# Side-chain swaps in a minibinder against a DUF1934 protein

The target is a DUF1934 domain-containing protein from the Terrabacteria group.

Target sequence: MKAKIELRVGEQREKVISDGVGFYSKGRLRYFELDQKTKQEVWFDQDKIEIVRKGEVETRLRFRRFGLSSCEVNSQYGCMQVPVRLLKYEIYPLGIYLSYQMNEEDLYHFYWNIEPLG

Starting binder: NPEKESKFNDLAFFFAVYYVAIKNGNFPDEPFKFAGREIDPDLSRKEKLEIIKEGVEDIIEELEEKYGDDDSEEAKKVFRRVKKLLKKVEELLQ

In silico complex, binder last:
Amino acid sequence: MKAKIELRVGEQREKVISDGVGFYSKGRLRYFELDQKTKQEVWFDQDKIEIVRKGEVETRLRFRRFGLSSCEVNSQYGCMQVPVRLLKYEIYPLGIYLSYQMNEEDLYHFYWNIEPLG
Amino acid sequence: NPEKESKFNDLAFFFAVYYVAIKNGNFPDEPFKFAGREIDPDLSRKEKLEIIKEGVEDIIEELEEKYGDDDSEEAKKVFRRVKKLLKKVEELLQ
Repeated sequence: MKAKIELRVGEQREKVISDGVGFYSKGRLRYFELDQKTKQEVWFDQDKIEIVRKGEVETRLRFRRFGLSSCEVNSQYGCMQVPVRLLKYEIYPLGIYLSYQMNEEDLYHFYWNIEPLG
Repeated sequence: NPEKESKFNDLAFFFAVYYVAIKNGNFPDEPFKFAGREIDPDLSRKEKLEIIKEGVEDIIEELEEKYGDDDSEEAKKVFRRVKKLLKKVEELLQ
């Protein structure tokens, strides 16, 4: 179904990545970033979340509560596997919170808000 | 231009990620491509880095040809990061 999907990043939710009409169904989100060209698709359930971002660089993030998490980064110049570690993963009726560490250095915080439109 | 800024931010991210992988000695265990070059996982670390160095040099030439006159801060960041990657590879080859 159509939904307004907002994705904010940062510990203080300070950066808007997406805010517009996308598609929401059970365990799946599809939407464009603000440039209306970079796409994100999210598959999720209680135990895992997968995020595919298709832009100039393609990233595939897979987090599991029980098991290994992974990240693949692809560009016209090559492909690389990047270590990631799930820190927190919370699902709400109309929202998702995800926190993780990349390359044993950087911390990321993702906040999704979903507003069904129909 | 949001599309151009997004492209530069993506490339800057890619080179930053690659920089960390090279710094930490994290090479794939399978054949991988970099800048049109296929790298055999059975090569020595030095041999891999020499191939990567040539690849980074080619990327810098391509970016200078395409974007060398671009004065945006996003383009400057891409150049800083790919040149930082080159310096790290050269350091590791010493």

All structures and outcomes here come from computer prediction, and none has been confirmed by experiment.

## 1. A21V

Binder A21, in the first helix, rests against target M80. What does a valine do here?

Predicted binding is essentially unchanged, so the starting design remains the template. V21 only grazes target M80 and N103, and its extra carbons seem to find little to grip.

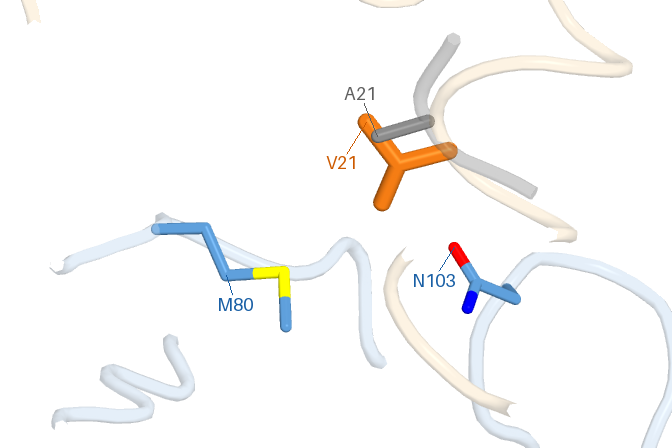
A21V beside target M80 and N103, with the old side chain gray, the new one orange and target residues blue. These views use one predicted model apiece and draw its polar contacts as dashes; the description keeps to bonds found in a majority of the models.

## 2. Y18V

Binder Y18, a turn earlier in the helix, also leans on target M80. How does a smaller side chain fare?

Predicted affinity is much higher, and this mutant becomes the template. V18 still meets M80, while binder F13 gains target C71 and Y108, and binder S6 hydrogen-bonds to target R53. Removing the bulky ring may let the helix settle better, outweighing a lost salt bridge from binder K23 to target E105.

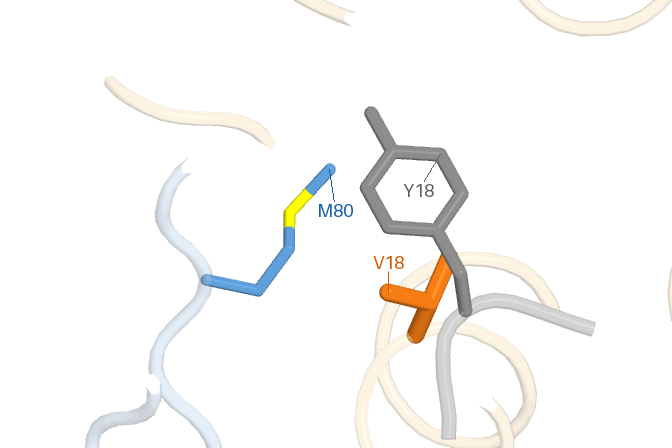
Y18V with target M80.

## 3. A21W

In the template, binder A21 just brushes target M80 and V82. What follows from a swap to tryptophan?

Predicted binding is reduced. W21 packs against M80, but binder F13 loses target C71 and V73. The large ring probably makes its contact by displacing the helix.

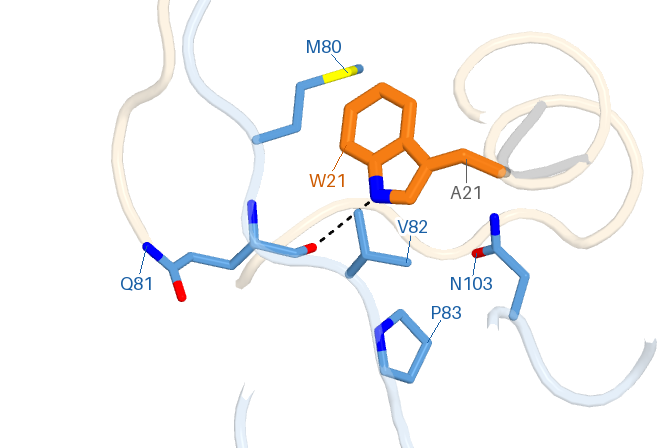
A21W with target M80, Q81, V82, P83 and N103, the old binder overlaid on the new pose.

## 4. F14I

Binder F14 nestles among target V57, V73, S75, Y77 and G78. Can isoleucine stand in for it?

The swap is predicted to destabilize the complex severely, and no reliable binding arrangement emerges. Isoleucine is also hydrophobic, so the site likely needs the reach and flat face of the ring.

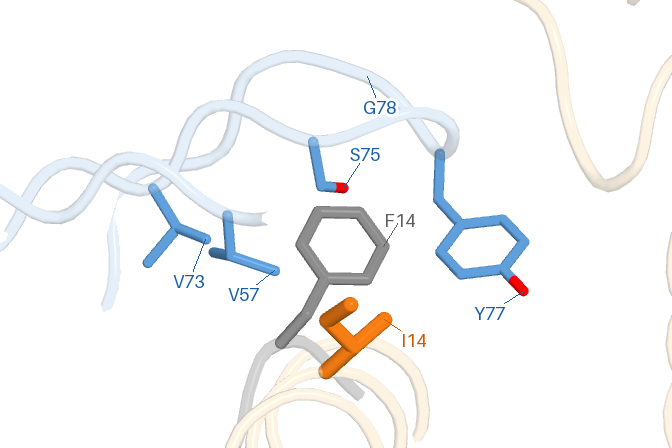
F14I with target V57, V73, S75, Y77 and G78.

## 5. F15I

The neighboring binder residue, F15, lies against target Y77. What does isoleucine do at this position?

Predicted affinity is far lower. I15 makes no lasting contact with the target, suggesting that the shorter, branched side chain cannot replace the packing between two aromatic rings.

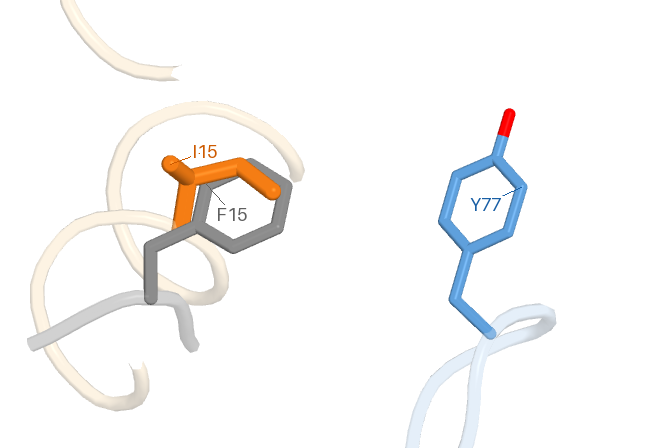
F15I with target Y77.

## 6. V17I

Binder V17 fits against target V73, V82 and M102. What is the effect of one more carbon?

Predicted binding is reduced. I17 keeps all three partners and adds a backbone hydrogen bond to target N103, yet binder F13 loses target C71 and Y108. The space seems snug enough that a little extra volume shifts the helix.

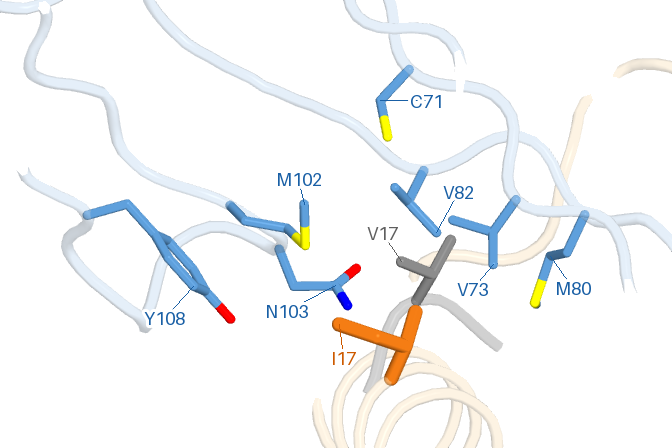
V17I with target C71, V73, M80, V82, M102, N103 and Y108.

## 7. K7P+D10H

Binder K7 lies along target E56. Binder D10 forms a salt bridge with target R53 and hydrogen-bonds to the backbone of E56 and V57. How do proline and histidine fare in their places?

Predicted affinity falls sharply, and the mutant has no dependable docked position. Proline tends to disrupt a helix, and histidine lacks the negative charge that suits R53. Either could be responsible.

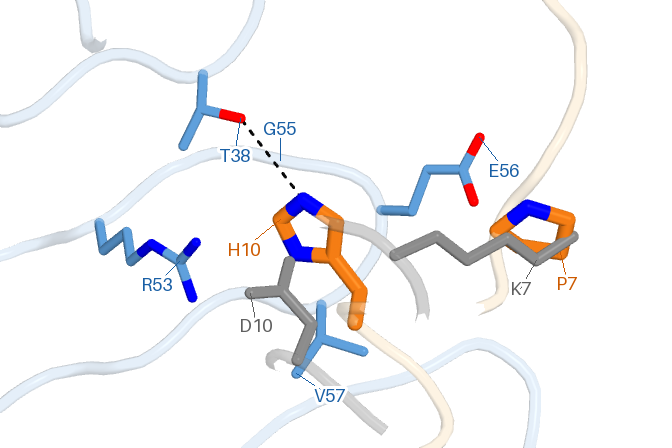
K7P+D10H with target T38, R53, G55, E56 and V57.

## 8. V18W

Binder V18 touches target M80. What happens when it becomes tryptophan?

The complex is predicted to be destabilized. W18 still reaches M80, but binder F13 leaves target C71 and V73. Valine outperforms both tyrosine and tryptophan here, which points to limited room.

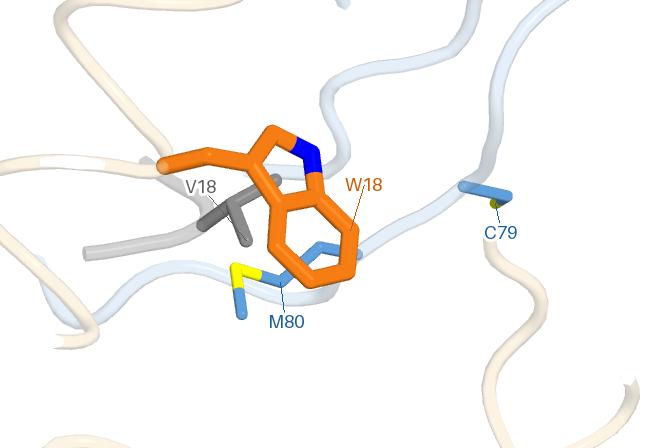
V18W with target C79 and M80.

## 9. K7Q+V17I

Binder K7 contacts target E56, and binder V17 contacts target V73, V82 and M102. What comes of pairing glutamine at 7 with isoleucine at 17?

Predicted binding is greatly reduced. Q7 stays against E56, while I17 keeps M102 and bonds through its backbone to target N103 but loses V73 and V82. V17I alone costs less, so removing the positive charge near E56 may add to the penalty.

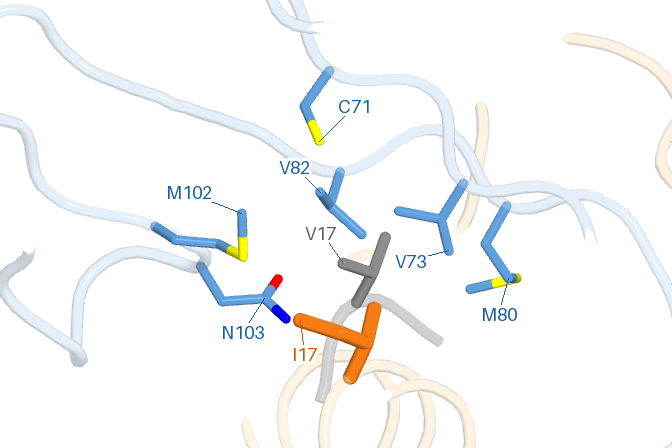
The V17I swap of this mutant with target C71, V73, M80, V82, M102 and N103.

## 10. K7R+F14E

Binder K7 sits by target E56, and binder F14 occupies the site around target V57, V73 and Y77. How do arginine and glutamate compare?

Predicted affinity is much lower, with no trustworthy model of the complex. Arginine preserves the charge, whereas glutamate puts an acid on a largely nonpolar surface. F14E is the likelier cause, though the pair does not separate them.

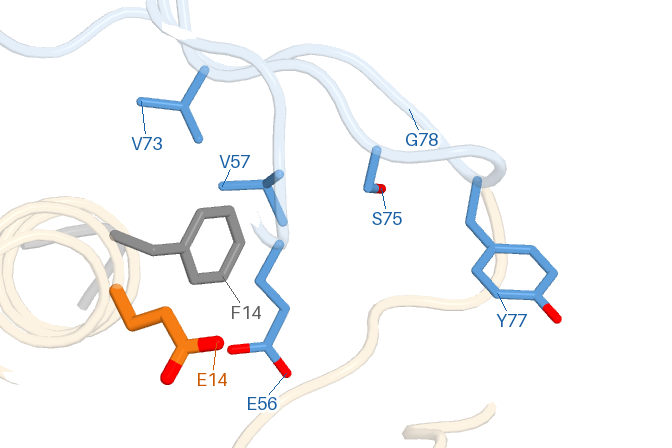
The F14E swap of this mutant with target E56, V57, V73, S75, Y77 and G78.

## 11. F32Y+K33D

On a binder strand, F32 skims target M80, and K33 skims target Y77, G78 and C79. What do an added hydroxyl and a reversed charge bring?

Together they are predicted to destabilize the complex strongly. Y32 has no consistent target partner, and D33 keeps the same faint contacts. Binder F13 loses target C71 and Y108, but the local changes do not explain so large an effect.

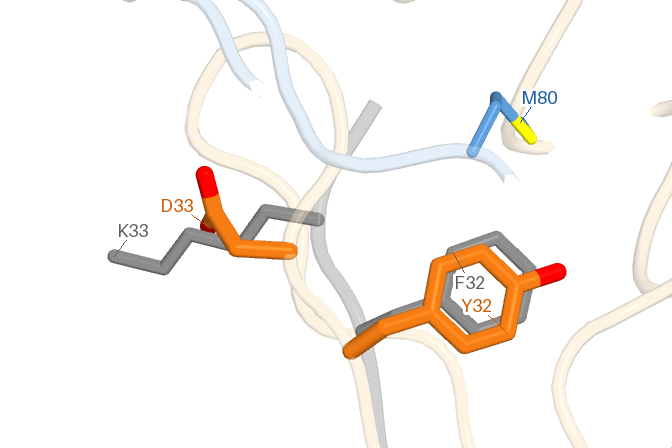
F32Y+K33D with target M80.

## 12. F13Y+A21R

Binder F13 packs against target T59, C71, V73 and Y108, while binder A21 lightly touches target M80 and V82. What is the result with tyrosine and arginine?

Predicted binding is heavily reduced. R21 reaches target M80 and P83 and hydrogen-bonds to the Q81 backbone, but Y13 trades its former partners for target V57. The hydroxyl may fit poorly, or the long arginine may push the helix aside.

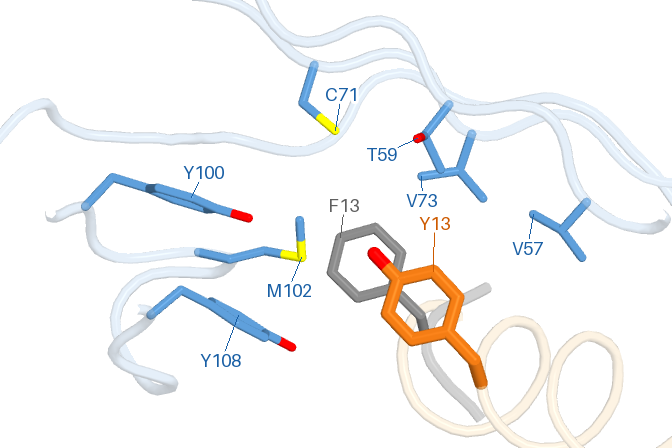
The F13Y swap of this mutant with target V57, T59, C71, V73, Y100, M102 and Y108.

## 13. E3D+S6K

Near the start of the helix, binder E3 forms a salt bridge with target K37, and binder S6 hydrogen-bonds to target R53. How do aspartate and lysine perform?

Predicted binding is about unchanged, and the template stays. D3 retains the bridge. K6 pairs with target E33 and D35 but also sits near the positive R53, so attraction and repulsion may cancel.

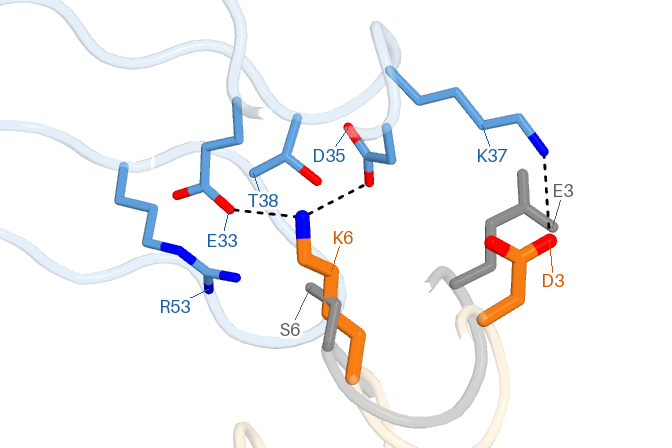
E3D+S6K with target E33, D35, K37, T38 and R53.

## 14. A16T+Y19R

Binder A16 grazes target M102, and binder Y19 has no regular target contact. What do threonine and arginine change?

Predicted binding is improved, and both swaps enter the template. R19 forms a salt bridge with target D106, while T16 lightly touches target M102, D106 and Y108. Farther away, binder E5 pairs with target K15. The new charge pairs plausibly help, but neither swap is tested alone.

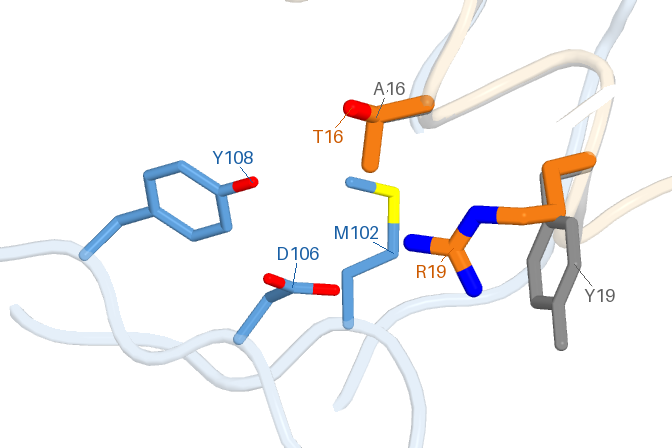
A16T+Y19R with target M102, D106 and Y108.

## 15. A35L

Binder A35, in a loop, shares a backbone hydrogen bond with target Y77. What does leucine do there?

Predicted affinity is lower. L35 keeps the bond and adds packing against Y77, while binder E5 loses its packing with target K15. These contacts offer no clear reason for the decline.

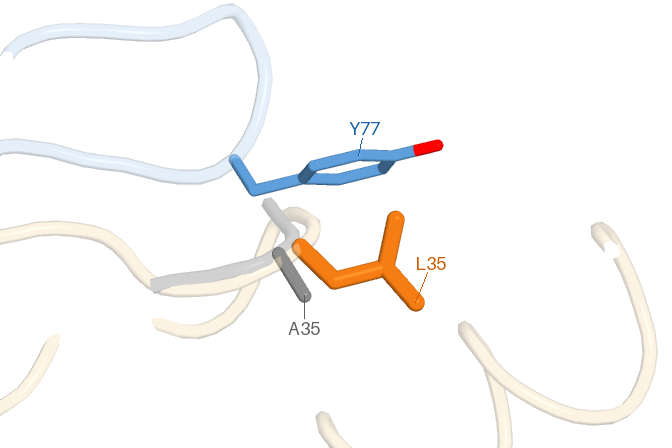
A35L with target Y77.

## 16. A21K

In the current template, binder A21 sits against target M80. How does lysine fare?

This swap is predicted to destabilize the complex. K21 keeps M80 and hydrogen-bonds to the backbone of target Q81. As with tryptophan, a long side chain seems to cost more here than its contacts repay.

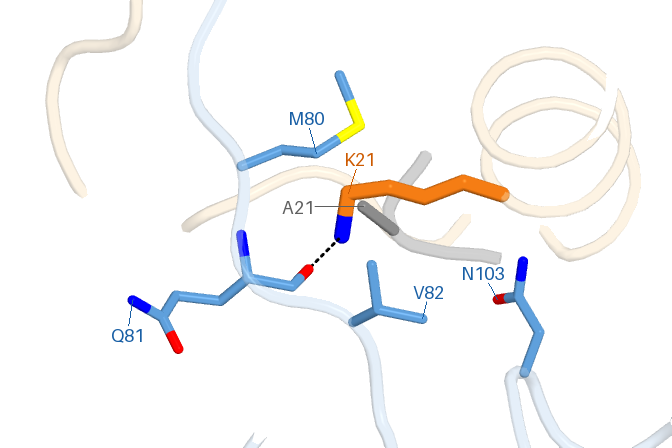
A21K with target M80, Q81, V82 and N103.

## 17. F15I+F34M

Binder F15 packs against target Y77, which binder F34 on the strand also brushes. What happens with isoleucine and methionine in place of these rings?

Predicted binding is sharply reduced. I15 again lacks a stable partner, and M34 only skims target Y77 and M80. F15I alone is very costly on the earlier template, so it could account for the drop.

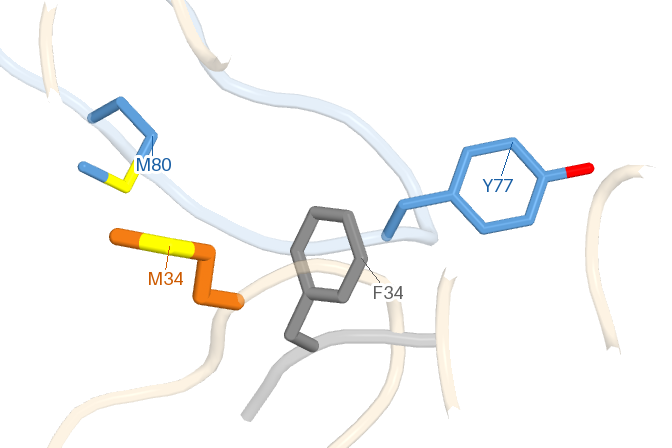
The F34M swap of this mutant with target Y77 and M80.

## 18. E3D+V17F

Binder E3 pairs with target K37, and binder V17 meets target V73, V82 and M102. What follows from a shorter acid and an aromatic ring?

Predicted affinity is far lower. D3 keeps its salt bridge and F17 adds target C71 and M80, but binder P2 loses target L34 and D35. Since E3D is tolerated alongside S6K, crowding at 17 is the more probable cause.

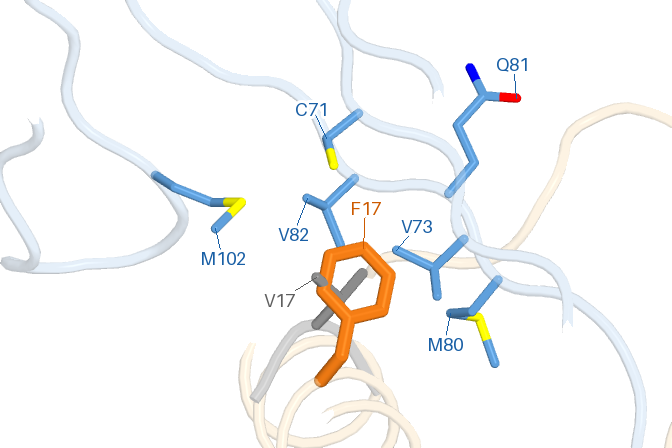
The V17F swap of this mutant with target C71, V73, M80, Q81, V82 and M102.

## 19. F13Y+V17Q

Binder F13 and V17 together cover target T59, C71, V73, V82, M102 and Y108. How does that surface receive tyrosine and glutamine?

The pair is predicted to destabilize the complex greatly. Of those partners, both residues keep only M102, although Q17 hydrogen-bonds to target N103. Polar groups probably suit this mostly hydrophobic patch poorly, but each swap's share is unknown.

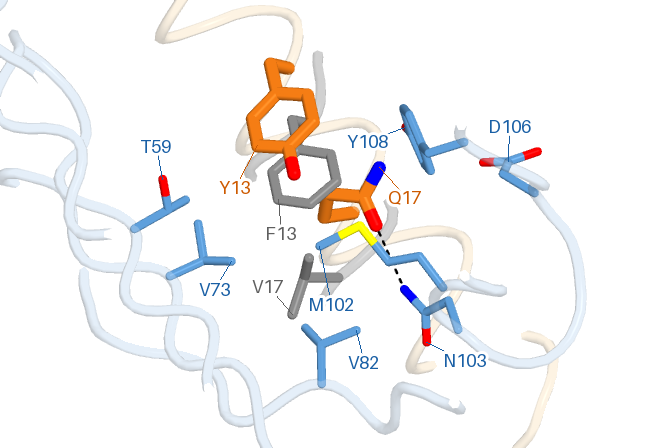
F13Y+V17Q with target T59, V73, V82, M102, N103, D106 and Y108.

## What the target asks of a binder

The best design carries A16T+Y18V+Y19R, and its predicted affinity is much higher than that of the starting binder.

Final binder: NPEKESKFNDLAFFFTVVRVAIKNGNFPDEPFKFAGREIDPDLSRKEKLEIIKEGVEDIIEELEEKYGDDDSEEAKKVFRRVKKLLKKVEELLQ

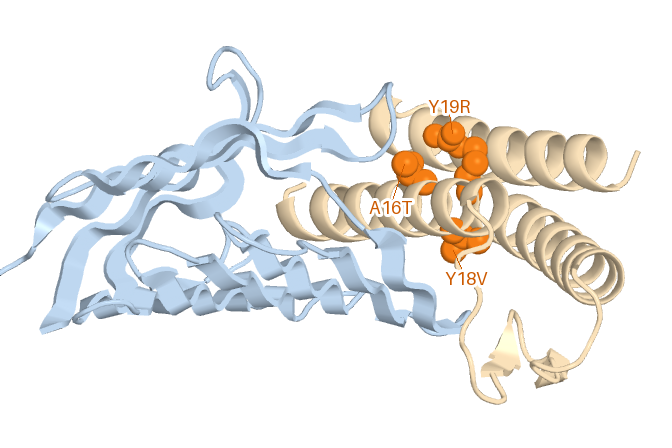
The final complex, with the target pale blue, the binder pale orange and side chains that differ from the start as orange spheres.

The predictions favor a helix with a closely fitted hydrophobic face. Phenylalanine suits binder position 14, among target V57, V73 and Y77, and position 15, against Y77. It also appears to suit position 13, by target C71 and Y108, though that evidence comes from double mutants. Compact side chains do best beside the rings: valine at 17 against target V73, V82 and M102, and valine at 18 and alanine at 21 against target M80.

Around this core, the favored design matches the target's charges. Binder D10 pairs with target R53, E3 with K37, E5 with K15, and R19, introduced with T16, with D106, while binder K7 lies beside target E56.

The predictions argue against bulk at binder positions 17, 18 and 21, leucine at 35, and loss of the rings at 14 and 15. Less certainly, they discourage polar groups in the core, proline within the helix and changes to the strand at 32 and 33. An added contact often fails to improve predicted binding, especially when established ones are lost elsewhere.